Mutations in a minibinder against a Chitinophagaceae CAP domain-containing protein

The target was a CAP domain-containing protein from Chitinophagaceae.

Target sequence: MNQHRTGMGLAPLQWDKTIYTEAVEHSNDMAKHRVVFGHDGFDNRFNAIKSKLGYLRGGAENVALGHLDAQAVVNGWLHSPGHKKNIEGSYNLTAIGIAQSNDGNLYFTQIFIYKPN

Starting binder sequence: SAYYNLIRIISYRGYREDEDGEGEEEEEYIVPMPMPDFLRYILAEMRGAGADEEAIREAEAFLALAEAAAQ

This is the structural model for those sequences.
Amino acid sequence: MNQHRTGMGLAPLQWDKTIYTEAVEHSNDMAKHRVVFGHDGFDNRFNAIKSKLGYLRGGAENVALGHLDAQAVVNGWLHSPGHKKNIEGSYNLTAIGIAQSNDGNLYFTQIFIYKPN
Amino acid sequence: SAYYNLIRIISYRGYREDEDGEGEEEEEYIVPMPMPDFLRYILAEMRGAGADEEAIREAEAFLALAEAAAQ
């Protein structure tokens, strides 16, 4: 991520604890099935971050889901491009939160924020 | 034995104040990658961003769990 961004002339992303709190909370909510896997509630997470960090000019989110020990058929055809857009976006802050569900899945939330100087 | 997970990723671009024509965008894709390999990628990203000790230890614990489950 930051190695790729630096190779493109972009500033490296910096970790933020306020973002981390929201990312972990969303991963836990998905893992406990309080919300579906996806981005429901992103506006609330963004506004919670804004309430603590002040003025924000933008945000994005990636979520991921996979099984700890799932038997999976290797299939090279299961590609879906597009996550690159957020990694290459004009953001300066990030954090990643991880949670485990009772059924052996891991849920990931990464939030990207642009907070101007 | 090798285990191959399908990692489902959904990307969402929310709001950018200074971008015209940009609305909410949502893209889903699947990465054929075992969970330990995905966690190693995630850990590398966390370290590169300067994640604190608590976040790193939590991710390392998940990696250990995933490595044990892959046996």

All structures described here, and all gains, losses and neutral effects, were computed rather than measured.

1. The first variant combined Y3H and I30F, with the starting binder as the reference. Binder loop residue Tyr3 had rested against target Gln71, while Ile30, in the binder's second strand, had grazed target His79. The pair was predicted to enhance affinity, and the variant became the reference. His3 only brushed Gln71, as Phe30 did target Trp77, so the contacts did not explain the gain.

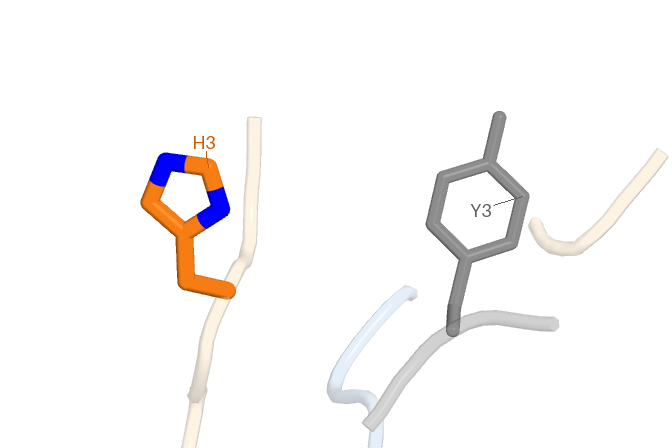
Y3H, with the old binder laid onto the new pose, the old side chain gray and the new one orange; target residues, otherwise blue, are too distant to be drawn. Dashes in these pictures mark polar contacts in a single prediction; only those that persist from model to model count as bonds in the text.

2. R8V and P34Y altered the binder's first strand and a loop. Arg8 had lain against target Phe37 and shared a backbone hydrogen bond with target Leu65, while Pro34 had contacted target Ala72. For predicted binding, the pair was harmful and was discarded. Val8 kept neither interaction, and Tyr34 scarcely reached target Ala70. Weaker strand pairing may have been responsible, although the mutations were not separated.

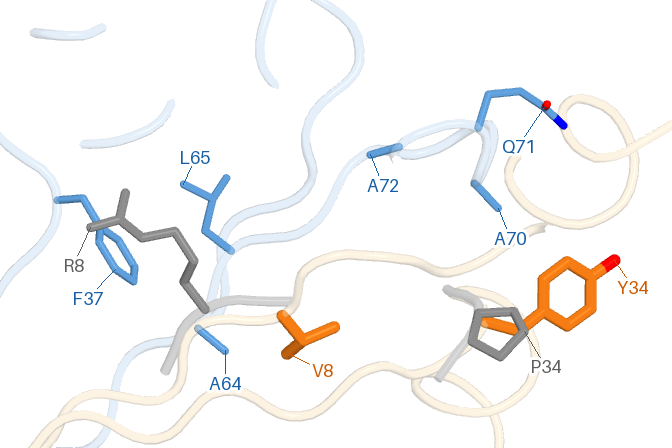
R8V and P34Y, with target Phe37, Leu65, Ala70 and Ala72.

3. M35F lay in the binder's first helix, where Met35 had nestled against target Gly66, Leu68, Leu106 and Phe108 and made a backbone hydrogen bond with target Ala70. Under this mutation, computed affinity moved downward, and the reference stood. Phe35 kept the packing partners but lost the bond, suggesting that a rigid ring fitted this hydrophobic site less well than flexible methionine.

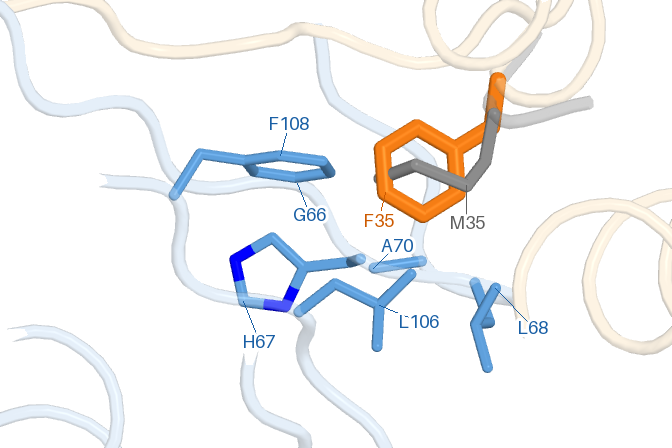
M35F among target Gly66, Leu68, Ala70, Leu106 and Phe108.

4. L6V and E45D shortened two binder side chains. Loop residue Leu6 had grazed target Leu65, and Glu45, in the first helix, had contacted target Met1 and hydrogen-bonded to its backbone. The variant was modelled as roughly affinity-neutral and was not retained. Val6 made only glancing contacts, and Asp45 preserved the Met1 interactions, probably because it kept the carboxylate.

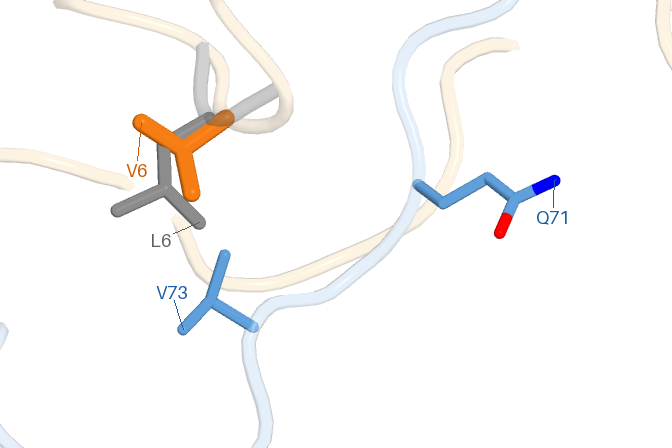
L6V beside target Gln71 and Val73.

5. Y12A removed a ring from the binder's first strand, where Tyr12 had leaned on target His39 and Phe42 and paired with the backbone of target Glu61. For predicted binding, it was essentially inconsequential, and Tyr12 stayed. Ala12 lost Phe42 but kept the other interactions and added a hydrogen bond from its backbone to His39. Backbone bonding may have compensated for the missing ring.

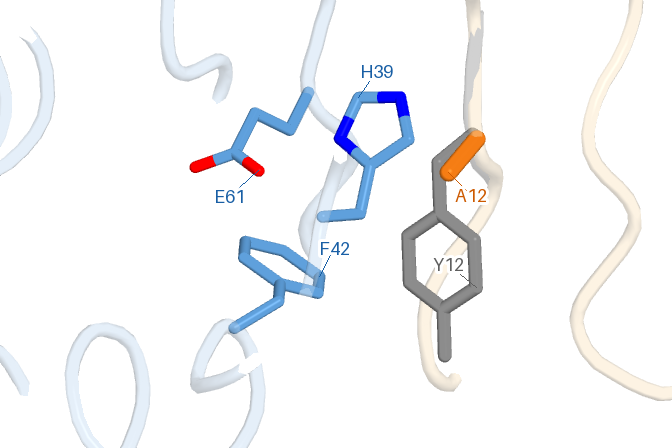
Y12A with target His39, Phe42 and Glu61.

6. I10Y enlarged a residue on the same strand. Binder Ile10 had contacted target Phe37, His39 and Val63, its backbone hydrogen-bonding to His39 and Val63. Computed affinity hardly moved, and the reference was kept. Tyr10 preserved these interactions and reached target Gly38, but binder Glu26 and Tyr29 lost contact with target His39 and His83, respectively. The gains and losses may have cancelled.

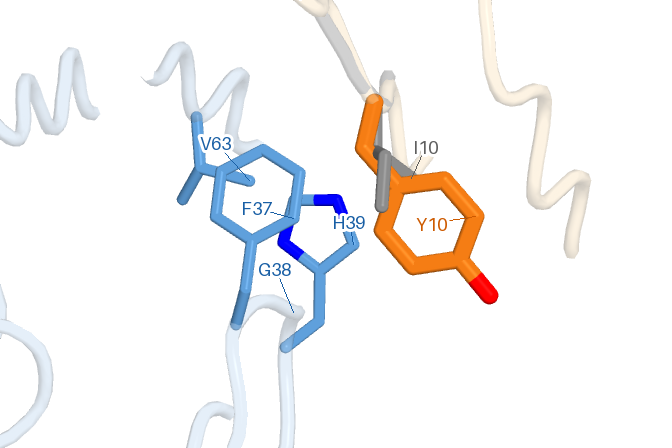
I10Y with target Phe37, Gly38, His39 and Val63.

7. Y12F removed only the hydroxyl of binder Tyr12, whose ring had met target His39 and Phe42. The mutation was predicted to be affinity-enhancing and was carried forward. Phe12 kept the same partners, including the backbone bond with target Glu61, so no new contact explained the gain. Possibly the cost of partly burying the hydroxyl had offset useful ring packing, which would also explain why alanine had matched tyrosine.

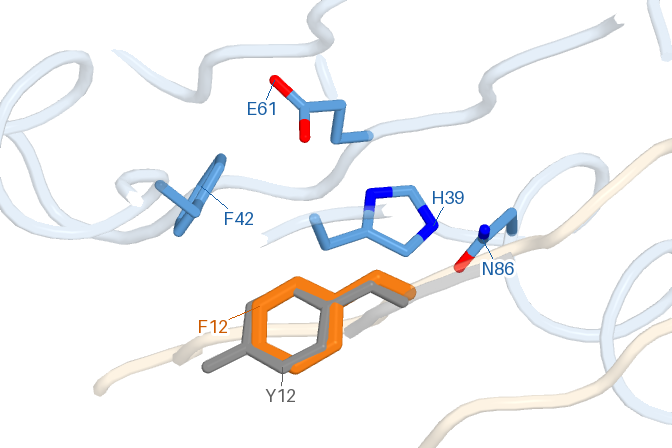
Y12F with target His39, Phe42, Glu61 and Asn86.

8. P34K was paired with A49L. In the reference, binder Pro34 had skimmed target Ala70, Gln71 and Ala72, while Ala49, in the binder's first helix, had met target Trp15 through both packing and a backbone hydrogen bond. The pair had little effect on modelled binding and was not adopted. Lys34 settled against Gln71, and Leu49 added target Met1, Leu13 and Thr94 to its partners. Binder Met35, however, lost its backbone bond with Ala70, perhaps offsetting the extra packing.

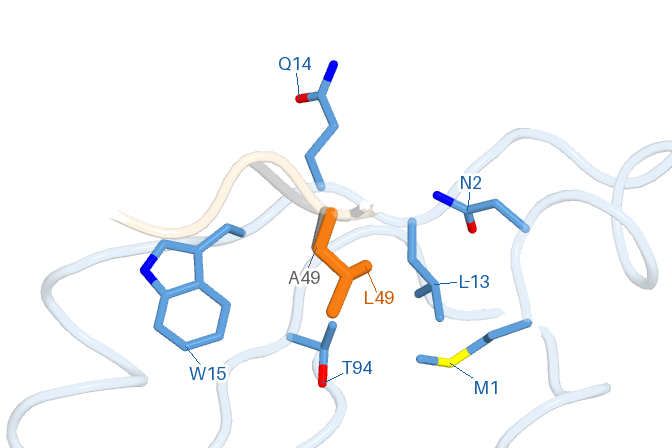
A49L among target Met1, Leu13, Trp15 and Thr94.

9. F12Y and R13F changed neighbours on the binder's first strand. Phe12 had contacted target His39 and Phe42, while Arg13 had lain loosely near target Ala60, Lys85 and Asn86, among others. Predicted affinity moved downward, and both mutations were dropped. Tyr12 kept the ring contacts and Phe13 pressed against Lys85, but the salt bridge from binder Glu25 to that lysine disappeared. The restored hydroxyl probably contributed, given variant 7, leaving the share of R13F uncertain.

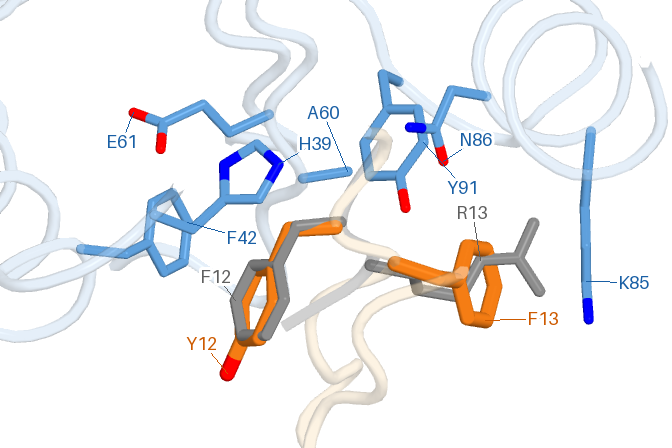
F12Y and R13F, with target His39, Phe42, Glu61 and Lys85.

10. M35K and G48Y both lay in the binder's first helix. Met35 had occupied the site lined by target Gly66, Leu68, Leu106 and Phe108, whereas Gly48 had scarcely reached target Leu13. The variant was predicted to reduce affinity greatly and was rejected. Lys35 kept only Leu106 of its former partners and hydrogen-bonded to the backbone of target Gly104, while Tyr48 met target Asn2. Placing a charge at a hydrophobic site was the likeliest cause, though G48Y could have contributed.

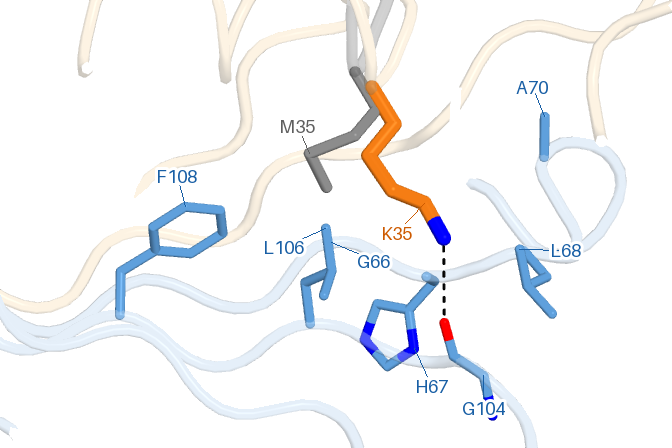
M35K with target Leu68, Gly104, Leu106 and Phe108.

11. R8G removed the side chain of binder Arg8, which had rested on target Phe37. For computed binding, this was harmful, and Arg8 was retained. Gly8 still paired with the backbone of target Leu65 but lost Phe37. Binder Ile9 also left target Ala64, and binder Glu25 lost its salt bridge with target Lys85. Together with variant 2, this suggested that a long side chain was needed to reach Phe37; glycine may also have loosened the strand.

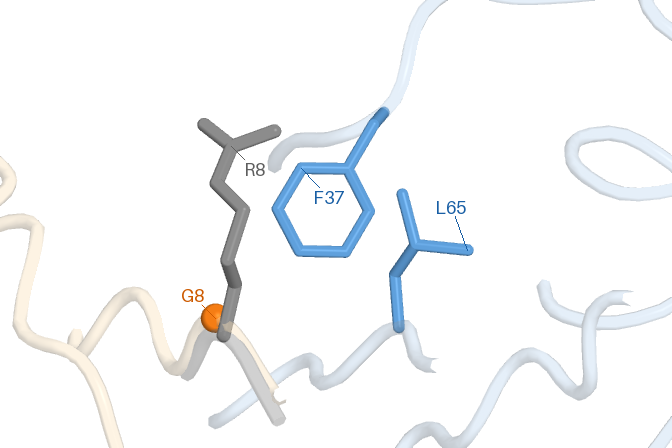
R8G with target Phe37 and Leu65.

12. Y15G and D52K changed binder loop residues with only marginal contacts, Tyr15 near target Arg57, Gly58 and Gly59, and Asp52 near target Trp15. Modelled affinity fell, leaving the reference unchanged. Gly15 had no persistent partner, Lys52 remained peripheral, and binder Glu17 lost its hydrogen bond to target Tyr55. Greater loop flexibility or the charge reversal could have been responsible; the contacts did not settle which.

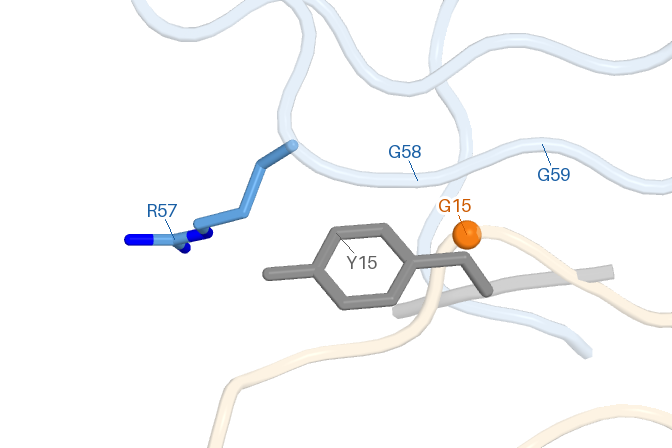
Y15G beside target Arg57, Gly58 and Gly59.

13. L6Y was combined with Y41N. Binder Leu6 had only brushed target Leu65, Gly66, Gln71 and Val73, and Tyr41, in the binder's first helix, had made no lasting target contact. The variant was computed to be affinity-enhancing and became the reference. Tyr6 lay against target Ala72 and Val73, while Asn41 stayed off the interface. Binder His3 now contacted target His67 and hydrogen-bonded to target Asp69, and the backbone of binder Ala2 bonded to target Asn105. The ring may have helped seat the binder's N-terminal loop, but an indirect effect of Y41N could not be excluded.

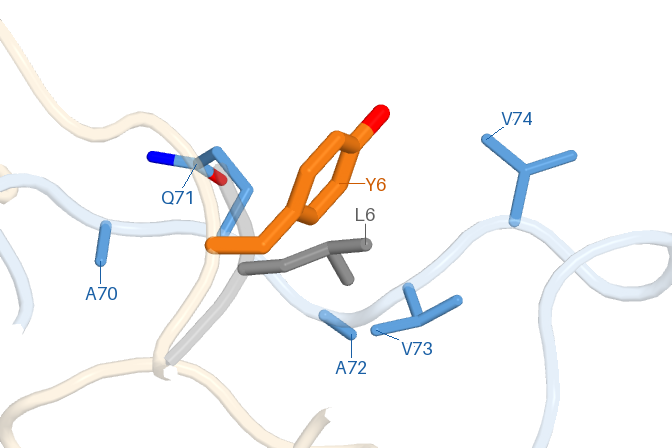
L6Y with target Gln71, Ala72, Val73 and Val74.

14. P32W and A69Y introduced large aromatic residues. Binder loop residue Pro32 had grazed target Ala72 and Val73, and Ala69, in the binder's second helix, had sat against target Leu68 and Asp69. For predicted binding, the pair was severely harmful and was discarded. Trp32 reached target Val74 and Trp77, and Tyr69 kept the alanine's partners. However, binder Ala2 and Tyr4 lost their backbone bonds to target Asn105 and His67, and binder Tyr6 left Val73. Bulk at either position may have disturbed the seating of the N-terminal loop.

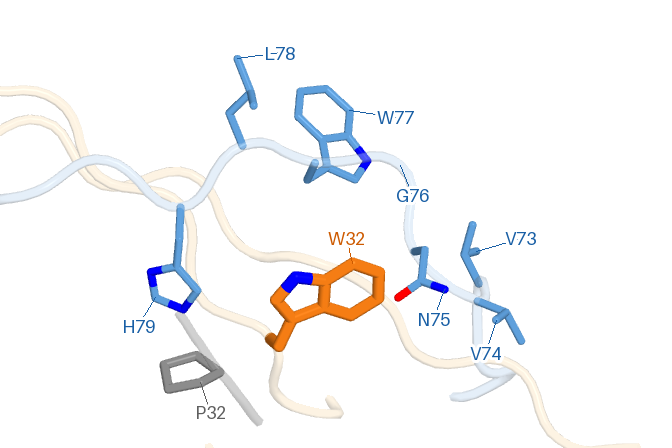
P32W with target Val73, Val74, Trp77 and His79.

15. H3Y and Y6L restored two starting residues. Binder His3 had hydrogen-bonded to target His67 and Asp69, and binder Tyr6 had contacted target Ala72 and Val73. Expected affinity moved downward, so the reference stood. Tyr3 found no stable partner, Leu6 touched the target only lightly, and binder Ala2 and Tyr4 again lost their backbone bonds. The loop's arrangement apparently depended on one or both of the replaced residues.

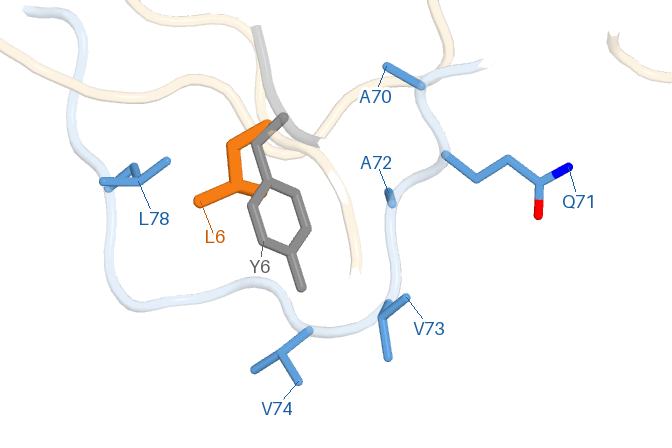
Y6L with target Ala72, Val73 and Leu78.

16. I9L and A49T altered the binder's first strand and first helix, where Ile9 had contacted target Ala64 and Ala49 target Trp15. The variant was predicted to be about affinity-neutral and was not kept. Leu9 additionally reached target Asn62 and His83, and Thr49 target Leu13, while binder Ser11 lost its hydrogen bond to Asn62. Both positions seemed to tolerate modest changes without profiting from the added contact.

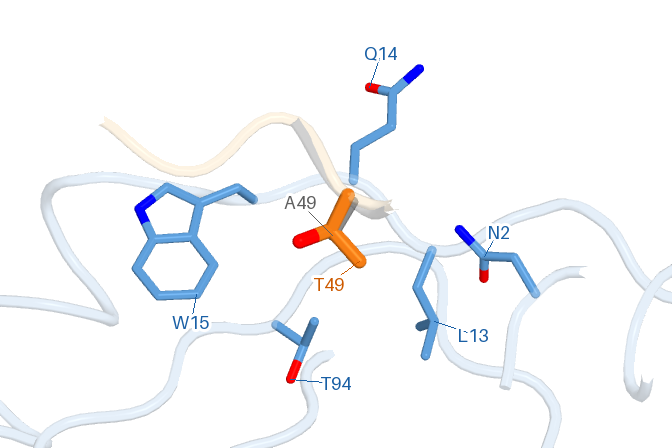
A49T with target Leu13, Gln14 and Trp15.

17. H3Y alone replaced binder His3, the hydrogen-bonding partner of target His67 and Asp69. For modelled binding, it was harmful, and His3 was retained. Tyr3 made no sustained contact, and the backbone bonds from binder Ala2 and Tyr4 to target Asn105 and His67 vanished even with binder Tyr6 present. This suggested that the compact imidazole, able to donate and accept hydrogen bonds, anchored the loop in a way tyrosine could not.

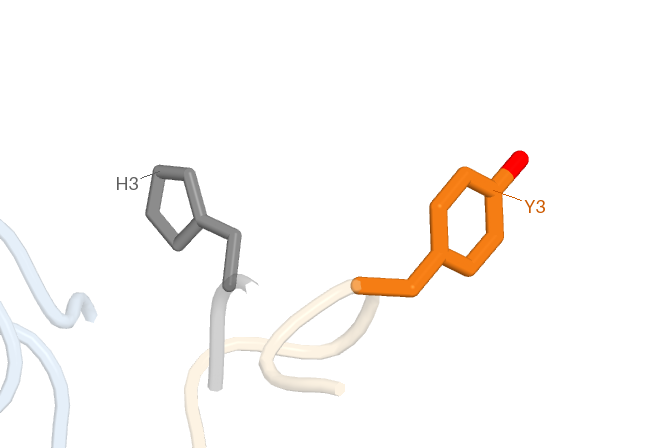
H3Y, with the old binder laid onto the new pose and no target residue near enough to be drawn.

The best design overall was variant 13, which carried Y3H, L6Y, Y12F, I30F and Y41N. Its predicted binding was far better than that of the starting binder, and its interface was modelled with confidence.

Final binder sequence: SAHYNYIRIISFRGYREDEDGEGEEEEEYFVPMPMPDFLRNILAEMRGAGADEEAIREAEAFLALAEAAAQ

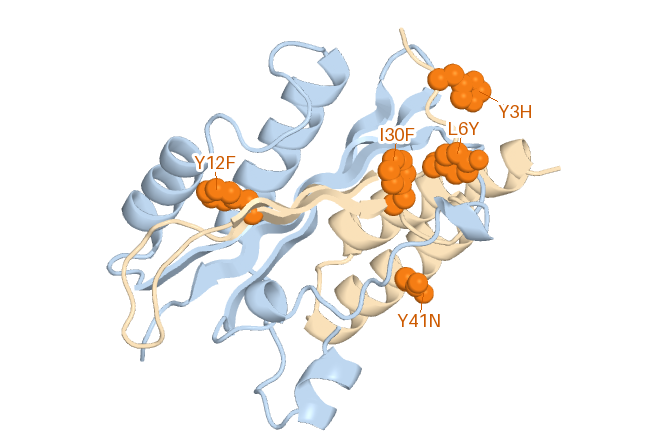
The final complex, with the target pale blue, the binder pale orange and the side chains that differ from the start as orange spheres.

Taken together, the predictions favored a binder strand paired through its backbone with target Glu61, Val63 and Leu65. On that strand they preferred a long side chain, arginine, at position 8 against target Phe37, and phenylalanine over tyrosine at position 12 against target His39 and Phe42. In the binder's first helix they favored flexible, nonpolar Met35 beside target Leu68, Leu106 and Phe108. Binder Phe38, Leu39, Ile42, Met46 and Phe62 extended the hydrophobic face but were never varied. In the binder's N-terminal loop, they favored His3 for hydrogen bonding to target His67 and Asp69 and, less certainly, an aromatic residue at position 6. The individual contributions of binder Phe30 and Asn41 remained unresolved.

The predictions disfavored phenylalanine at binder position 35, glycine at 8 and tyrosine at 3. On the weaker evidence of paired mutations, they also argued against a charge at 35, valine at 8, large aromatics at 32 and 69 together, and Y15G with D52K. Added contacts at binder positions 9, 10 and 49 brought no clear computed gain in the variants tried, so a good fit at the existing anchors appeared to matter more than broader contact.